Fitting a minibinder to a DUF3168 domain-containing protein

A proline on an accessible beta strand was the landmark of the site on this target, a DUF3168 domain-containing protein from Chloroflexota. The strand offered backbone hydrogen bonds, while the helical surface beside it mixed nonpolar and charged side chains. All structures and outcomes here were computed rather than measured, with each effect judged from a predicted interface.

Target sequence: MPPLRDALTRLAGLEVPGIAHNFAIDQLPAVLDRSQAPALLVLLPGLREREASLFREQGEAFSALTFSESPRQATVLVTHLLLVSPRGSAAGLRGNLPALVDGIDACLRALTADVTLGDALATPTQVRVEPGAFRYGGVDWQGCAFRHRWLLELQP

Starting binder, 66 residues: RRRYLGIDIDLENPEAAREIAIEVLLVFFNSDDDGFISDEEKEALIKKAASKGVSLTIKIFYDDED

Predicted complex (target, then binder):
Amino acid sequence: MPPLRDALTRLAGLEVPGIAHNFAIDQLPAVLDRSQAPALLVLLPGLREREASLFREQGEAFSALTFSESPRQATVLVTHLLLVSPRGSAAGLRGNLPALVDGIDACLRALTADVTLGDALATPTQVRVEPGAFRYGGVDWQGCAFRHRWLLELQP
Amino acid sequence: RRRYLGIDIDLENPEAAREIAIEVLLVFFNSDDDGFISDEEKEALIKKAASKGVSLTIKIFYDDED
Repeated sequence: MPPLRDALTRLAGLEVPGIAHNFAIDQLPAVLDRSQAPALLVLLPGLREREASLFREQGEAFSALTFSESPRQATVLVTHLLLVSPRGSAAGLRGNLPALVDGIDACLRALTADVTLGDALATPTQVRVEPGAFRYGGVDWQGCAFRHRWLLELQP
Repeated sequence: RRRYLGIDIDLENPEAAREIAIEVLLVFFNSDDDGFISDEEKEALIKKAASKGVSLTIKIFYDDED
């Protein structure tokens, strides 16, 4: 199996307690229903990136695919988006903080148990944790973007 | 002006990295200013992470206009 597809499949397959749905990149709903939350969504740069928060200086630095000649490797940026609840609280992010922190911790527990995604990655994933509000399907959600930087070994 | 948090962690020491990430989140959200980490708090968190073998970068971003 191609390492990129294998890594994406394993990320969408993470078992995260308390998450109602973990959507693979080919199964993303056009609109997320409240009953499907908390949800995780696997997003690739340039395909569905506009549905996640913009990351100005740091995100652009991590968006490029690069190759080395020996060994042949690629760097890939992937976003794993956690959406916990629709924004509707006058307290904003603080009003949803316990559920958000619990969701982030559960995601990190699942990821830290499999940091190479079943050895699909050459090294443990490099992750940026970005809590915030994210627009998906026309609705603002409280959640967290997990910005992954993957190092993949390419098959000849 | 609204603040956003970014936490860069390496996962070479996964359990420690998770614990540090959660601690940074709690420091950020426990401030009275709608999310904040002082320079002293950042230094303390980075030193604590390093003592546990975790490379930690903490970024605070601000809302921007077009």

The binder's first strand paired with the target's strand, Ile7 and Ile9 making backbone hydrogen bonds to target Val129 and Val127. Its first helix presented Pro14, Arg18, Ile22, Leu25 and Phe29 to the target, and binder Leu5, Leu25 and Phe29 gathered around the landmark, Pro131. Every mutation was made in the binder, and each variant was built from and compared with the best design so far, called the reference.

Introduced together, leucine 5 to methionine and phenylalanine 29 to leucine gave a predicted affinity that was severely compromised. Leu5 had rested on target Pro131, which Met5 only grazed. Leu29 reached target Leu93 and Leu97 but lost both Pro131 and a backbone hydrogen bond to target Arg94. Poorer cover of the proline may explain the loss, though the two mutations could not be separated.

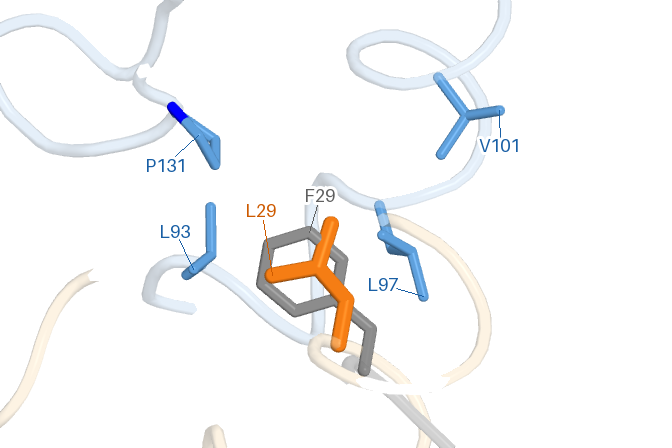
Phenylalanine 29 to leucine, with the old side chain gray, the new one orange, and target Leu93, Leu97, Val101 and Pro131 blue. Here and below, any dashes link polar atoms that lie close in one sampled model; some don't hold up in repeat predictions, and the text doesn't count them.

The variant with proline 14 to serine and phenylalanine 61 to serine was predicted to be a far weaker binder. Pro14 had lain against target Thr112 and Val115, and Phe61, on the second strand, against target Phe55. No reliable complex emerged, but small polar serines would plausibly leave both patches poorly covered.

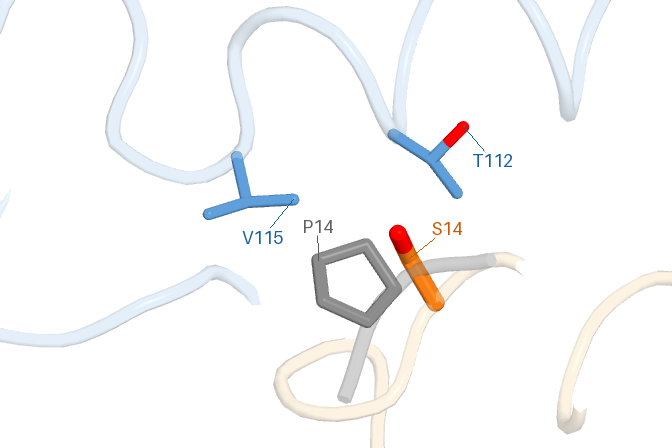
Proline 14 to serine, beside target Thr112 and Val115.

Once proline 14 to glutamine and phenylalanine 29 to tyrosine were introduced, the modelled binding became much weaker. The binder's placement was uncertain, so new contacts could not be read. Glutamine replaced a compact ring with a flexible polar chain, and tyrosine may have brought a hydroxyl into the nonpolar space by target Leu97 and Pro131.

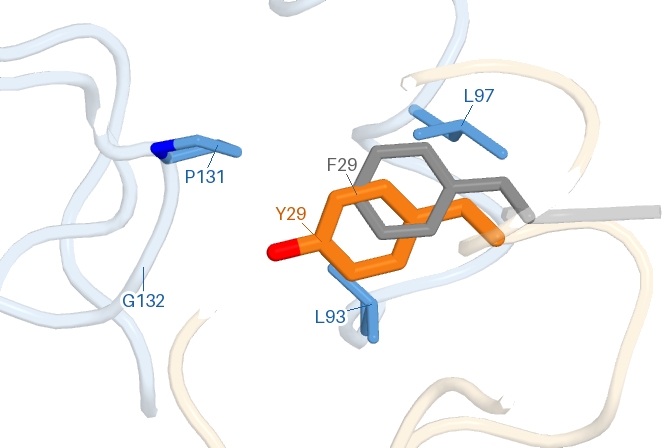
Phenylalanine 29 to tyrosine, among target Leu93, Leu97, Pro131 and Gly132.

Isoleucine 7 to valine with leucine 25 to glycine was flagged in prediction as probably far looser than the reference. Ile7 had leaned on target Val129, and Leu25 had spanned target Ile104 and Pro131. The variant found no dependable position. Valine removes only a methyl group, whereas glycine removes the side chain and tends to destabilize helices, making it the likelier cause.

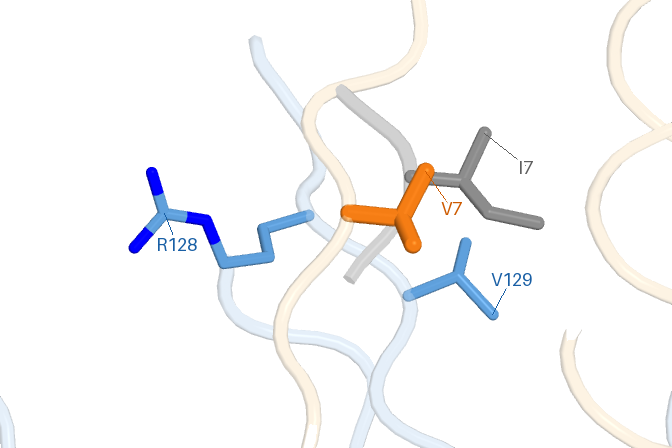
Isoleucine 7 to valine, next to target Arg128 and Val129.

Placed in the binder, leucine 5 to methionine and isoleucine 7 to alanine sharply reduced the computed affinity. Both altered first-strand side chains that had covered target Pro131 and Val129, and the docking became uncertain. Alanine can still make backbone hydrogen bonds, so the pairing may also need side-chain packing or isoleucine's preference for strands.

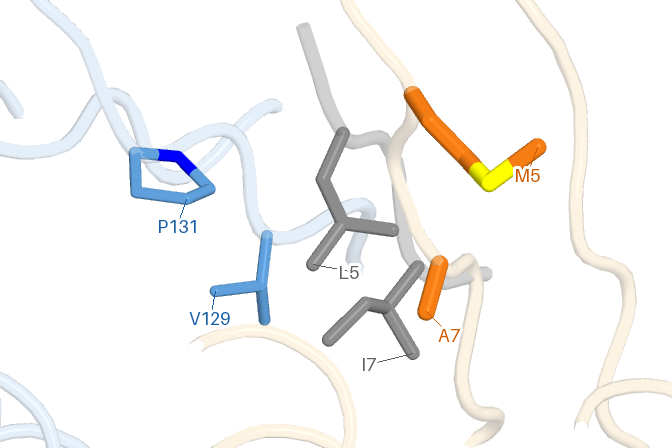
Isoleucine 7 to alanine and leucine 5 to methionine, overlaid on the reference pose by target Val129 and Pro131.

As a variant of the reference, glutamate 15 to tyrosine with leucine 25 to arginine was expected to bind much more weakly. Glu15 had no lasting target partner, but Leu25 had occupied the nonpolar space between target Ile104 and Pro131. Burying a charge there would probably be costly, although no trustworthy structure was available to show it.

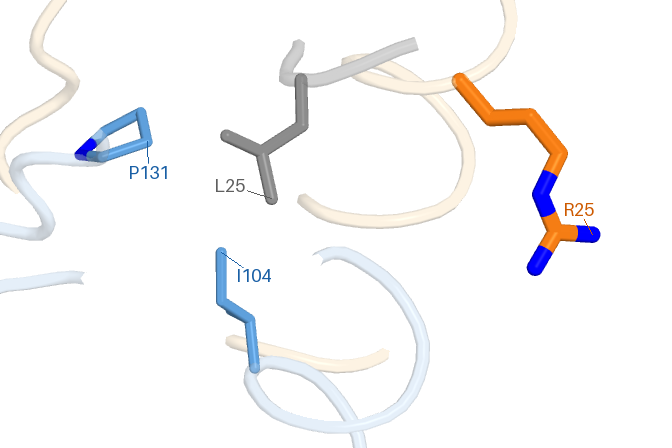
Leucine 25 to arginine, overlaid on the reference pose by target Ile104 and Pro131.

With leucine 5 to tyrosine and isoleucine 9 to tryptophan in place, the design became a far weaker predicted binder. Leu5 had touched target Pro131 and Ile9 had paired with target Val127, but the variant could not be placed with confidence. The larger rings may have crowded the paired strands.

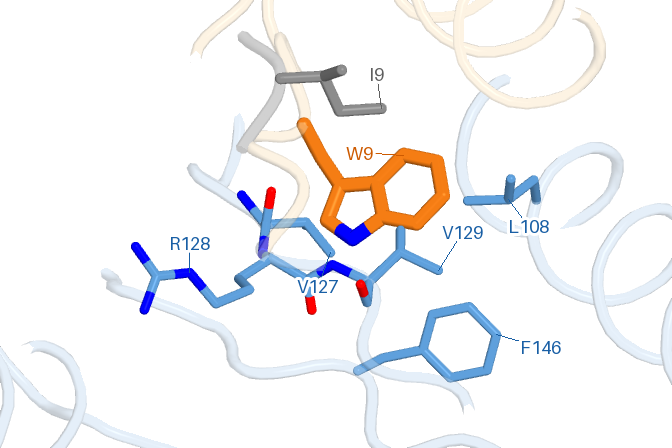
Isoleucine 9 to tryptophan, overlaid on the reference pose near target Leu108, Val127, Val129 and Phe146.

Isoleucine 7 to glutamine with tyrosine 62 to phenylalanine was computed to be probably looser than the reference, though less drastically than the earlier variants. Gln7 kept both the backbone bond and the packing with target Val129, and loop position 62 had no steady target contact before or after. The contacts did not explain this loss.

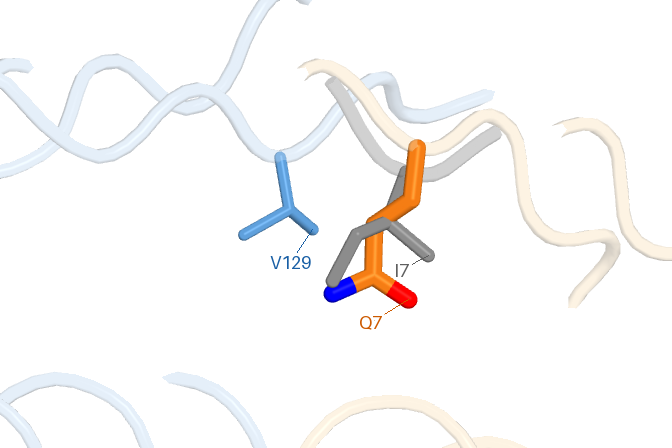
Isoleucine 7 to glutamine, beside target Val129.

Introduced into the binder, isoleucine 22 to arginine, aspartate 34 to threonine and glutamate 65 to aspartate gave a much poorer predicted affinity. Ile22 had sat against target Asp105. In the binder's loops, Asp34 had only brushed target Arg94, and Glu65 had no regular partner. Arginine might have paired with Asp105, yet no settled complex appeared, so a nearby opposite charge was no guarantee of a gain.

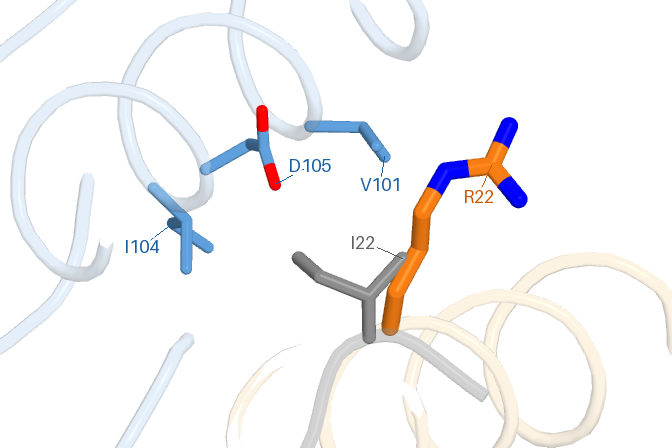
Isoleucine 22 to arginine, near target Val101, Ile104 and Asp105.

The variant carrying aspartate 8 to arginine, isoleucine 22 to aspartate and asparagine 30 to glutamate was modelled as a far weaker binder. Its geometry was unresolved, but repulsion was a reasonable inference. Asp8 had formed a salt bridge with target Arg128 and was now positive, while position 22 brought a negative charge toward target Asp105. Asn30 had made no persistent contact.

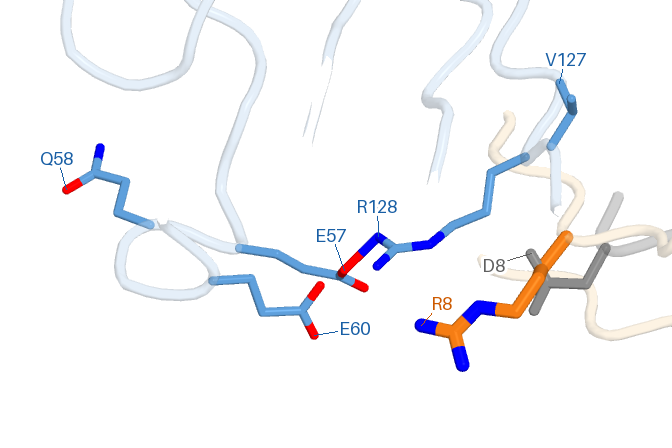
Aspartate 8 to arginine, with target Glu57, Gln58, Glu60, Val127 and Arg128.

Once glutamate 12 to alanine, glutamate 15 to valine and arginine 18 to glutamine were introduced, predicted binding became much weaker. Glu12 had touched target Pro124, and Arg18 had formed a salt bridge with target Asp105 while lying along Leu108 and Arg109. Losing that bridge was one plausible cause, but with three mutations and no reliable docking it remained unproven.

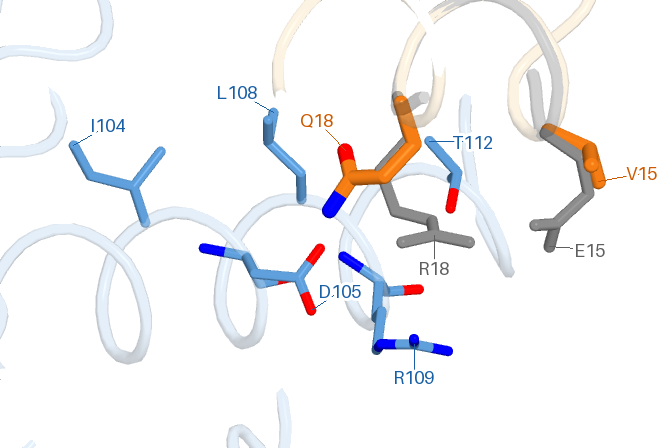
Arginine 18 to glutamine and glutamate 15 to valine, overlaid on the reference pose by target Asp105, Leu108, Arg109 and Thr112.

Tyrosine 4 to lysine with aspartate 10 to asparagine was flagged in prediction as probably tighter, and it replaced the starting design as the reference. Neither first-strand position had held a steady target contact, and afterward Lys4 merely skimmed target Ala133. Both mutations made the binder's net charge more positive, but the contacts offered no clear explanation.

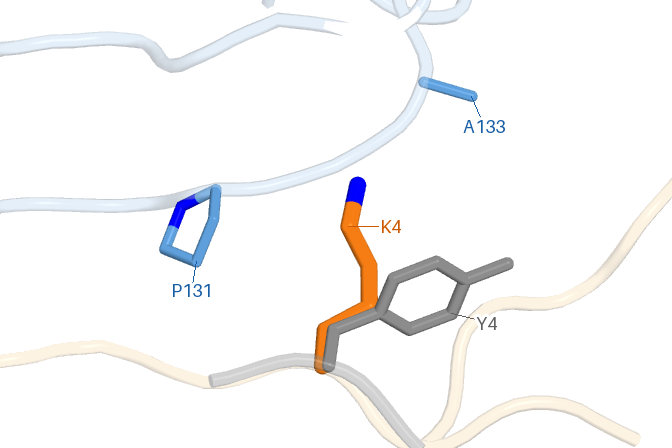
Tyrosine 4 to lysine, near target Pro131 and Ala133.

Added to that reference, arginine 2 to proline and glutamate 12 to tyrosine improved the predicted affinity, and both were carried forward. Arg2 had been close to target Arg87, a like-charge pairing that proline removed. Glu12, in the loop after the first strand, no longer held target Pro124 in this reference, whereas Tyr12 settled against it. Aromatic rings stack well on proline, so either mutation could have helped.

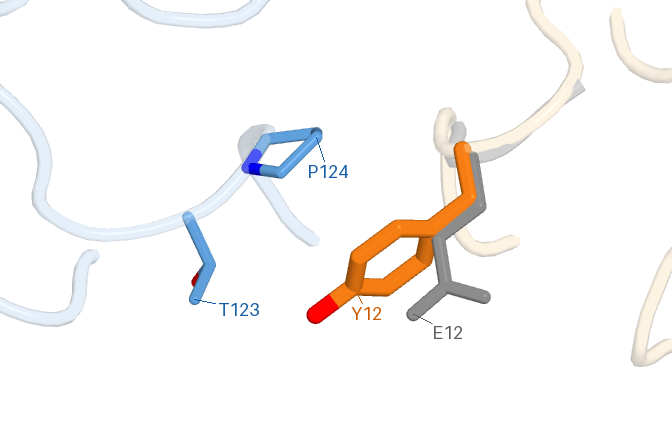
Glutamate 12 to tyrosine, beside target Thr123 and Pro124.

The variant with arginine 18 to glutamine and phenylalanine 29 to tryptophan was a far weaker binder in prediction and was dropped. Gln18 made a hydrogen bond to target Asp105 in place of the salt bridge. Trp29 kept target Leu97 and Pro131 and reached Leu100 and Val101, but gave up Leu93 and the backbone bond to Arg94. The lost charge, the oversized ring or both may have been responsible.

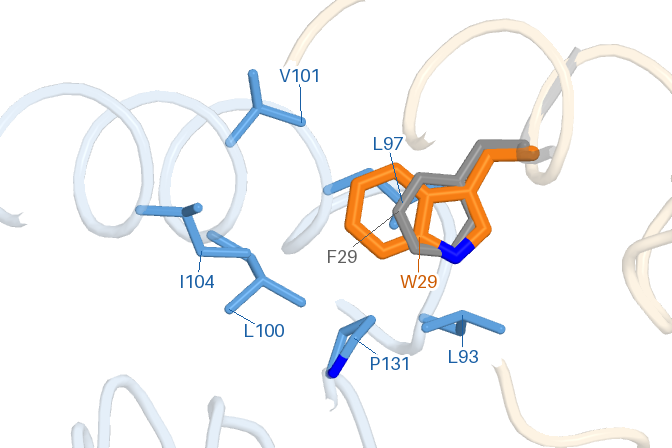
Phenylalanine 29 to tryptophan, among target Leu93, Leu97, Leu100, Val101 and Pro131.

After arginine 18 to tyrosine and isoleucine 22 to arginine were introduced, the design became a weaker modelled binder, and the reference stood. Tyr18 hydrogen-bonded to target Asp105 and Arg109, and Arg22 took over the salt bridge with Asp105. However, binder Leu25 lost target Ile104, and Phe29 lost its backbone bond to target Arg94, suggesting that the helix sat less snugly.

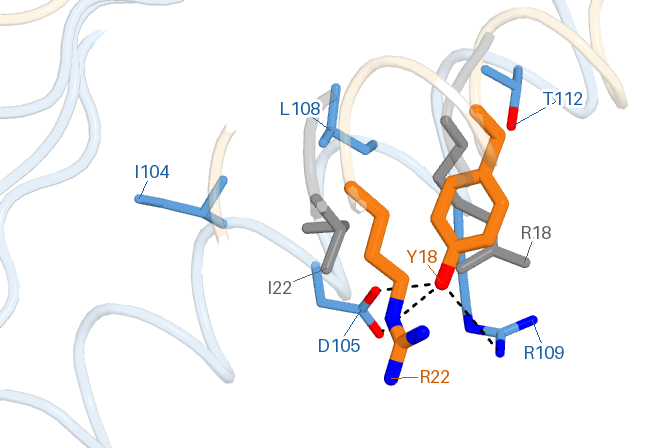
Arginine 18 to tyrosine and isoleucine 22 to arginine, facing target Ile104, Asp105, Leu108, Arg109 and Thr112.

Leucine 11 to phenylalanine, isoleucine 20 to methionine and serine 55 to aspartate gave a variant computed to be probably tighter, which became the reference. Leu11 had touched target Leu111 and Val115 from the binder's loop. Phe11 kept both, added target Thr112, Thr125 and Val127, and made a backbone hydrogen bond with Thr125. Binder Glu15 gained a hydrogen bond to target Thr112, which Arg18 now touched too, although Phe29 lost its bond to target Arg94. Positions 20 and 55 made no steady target contact, so better filling between the target's helix and strand was the likeliest explanation, though Phe11 was never tested alone.

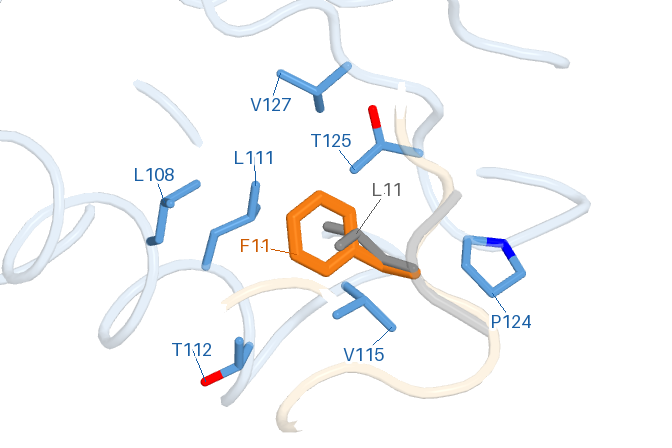
Leucine 11 to phenylalanine, among target Leu111, Thr112, Val115, Thr125 and Val127.

Introduced into this binder, tyrosine 12 to histidine and arginine 18 to tyrosine compromised the predicted affinity and were not kept. His12 still met target Pro124. Tyr18 again exchanged the salt bridge for hydrogen bonds to target Asp105 and Arg109, while binder Phe11 and Glu15 both lost target Thr112. Every variant replacing Arg18 had fared worse, suggesting that its charge mattered, although each carried other mutations.

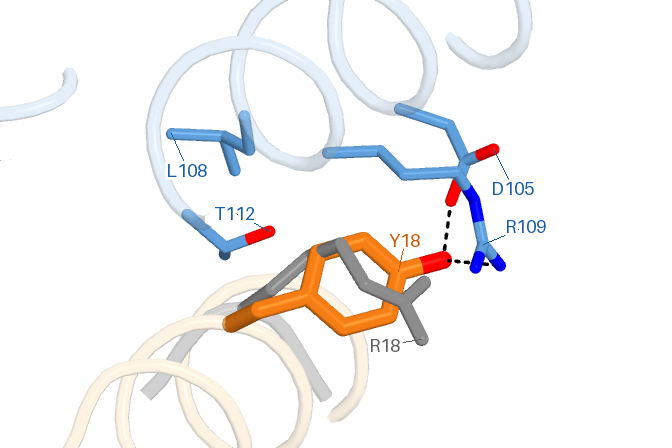
Arginine 18 to tyrosine, facing target Asp105, Leu108, Arg109 and Thr112.

The best design overall therefore carried Pro2, Lys4, Asn10, Phe11, Tyr12, Met20 and Asp55. Its interface was modelled with confidence, and its predicted binding was far better than that of the start.

Final binder sequence: RPRKLGIDINFYNPEAAREMAIEVLLVFFNSDDDGFISDEEKEALIKKAASKGVDLTIKIFYDDED

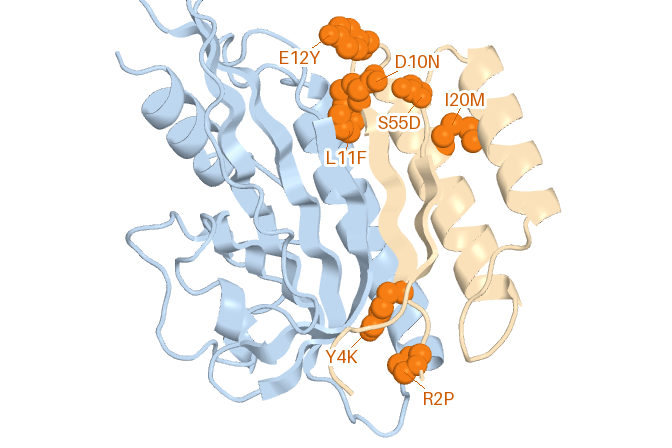
The whole final complex, with the target pale blue, the binder pale orange and side chains that differ from the start as orange spheres.

The predictions favored a binder that paired with the target's strand through Ile7 and Ile9, with an acidic residue at position 8 facing target Arg128. They favored nonpolar side chains around target Pro131, namely leucines at 5 and 25 and phenylalanine at 29. In the binder's loop, the preferred designs had aromatic rings at 11, between the target's helix and strand, and at 12, against target Pro124. Along the binder's helix they retained Pro14 against target Thr112 and Val115, with a positive Arg18 and a nonpolar Ile22 at target Asp105.

Because mutations always came in groups, the warnings were inferences. The predictions argued against shrinking or charging position 25, resizing the side chain at 29, trimming or crowding the strand's nonpolar residues, making position 14 polar and putting either charge at 22. They also argued against placing like charges face to face, and against trading the salt bridge at 18 for neutral hydrogen bonds.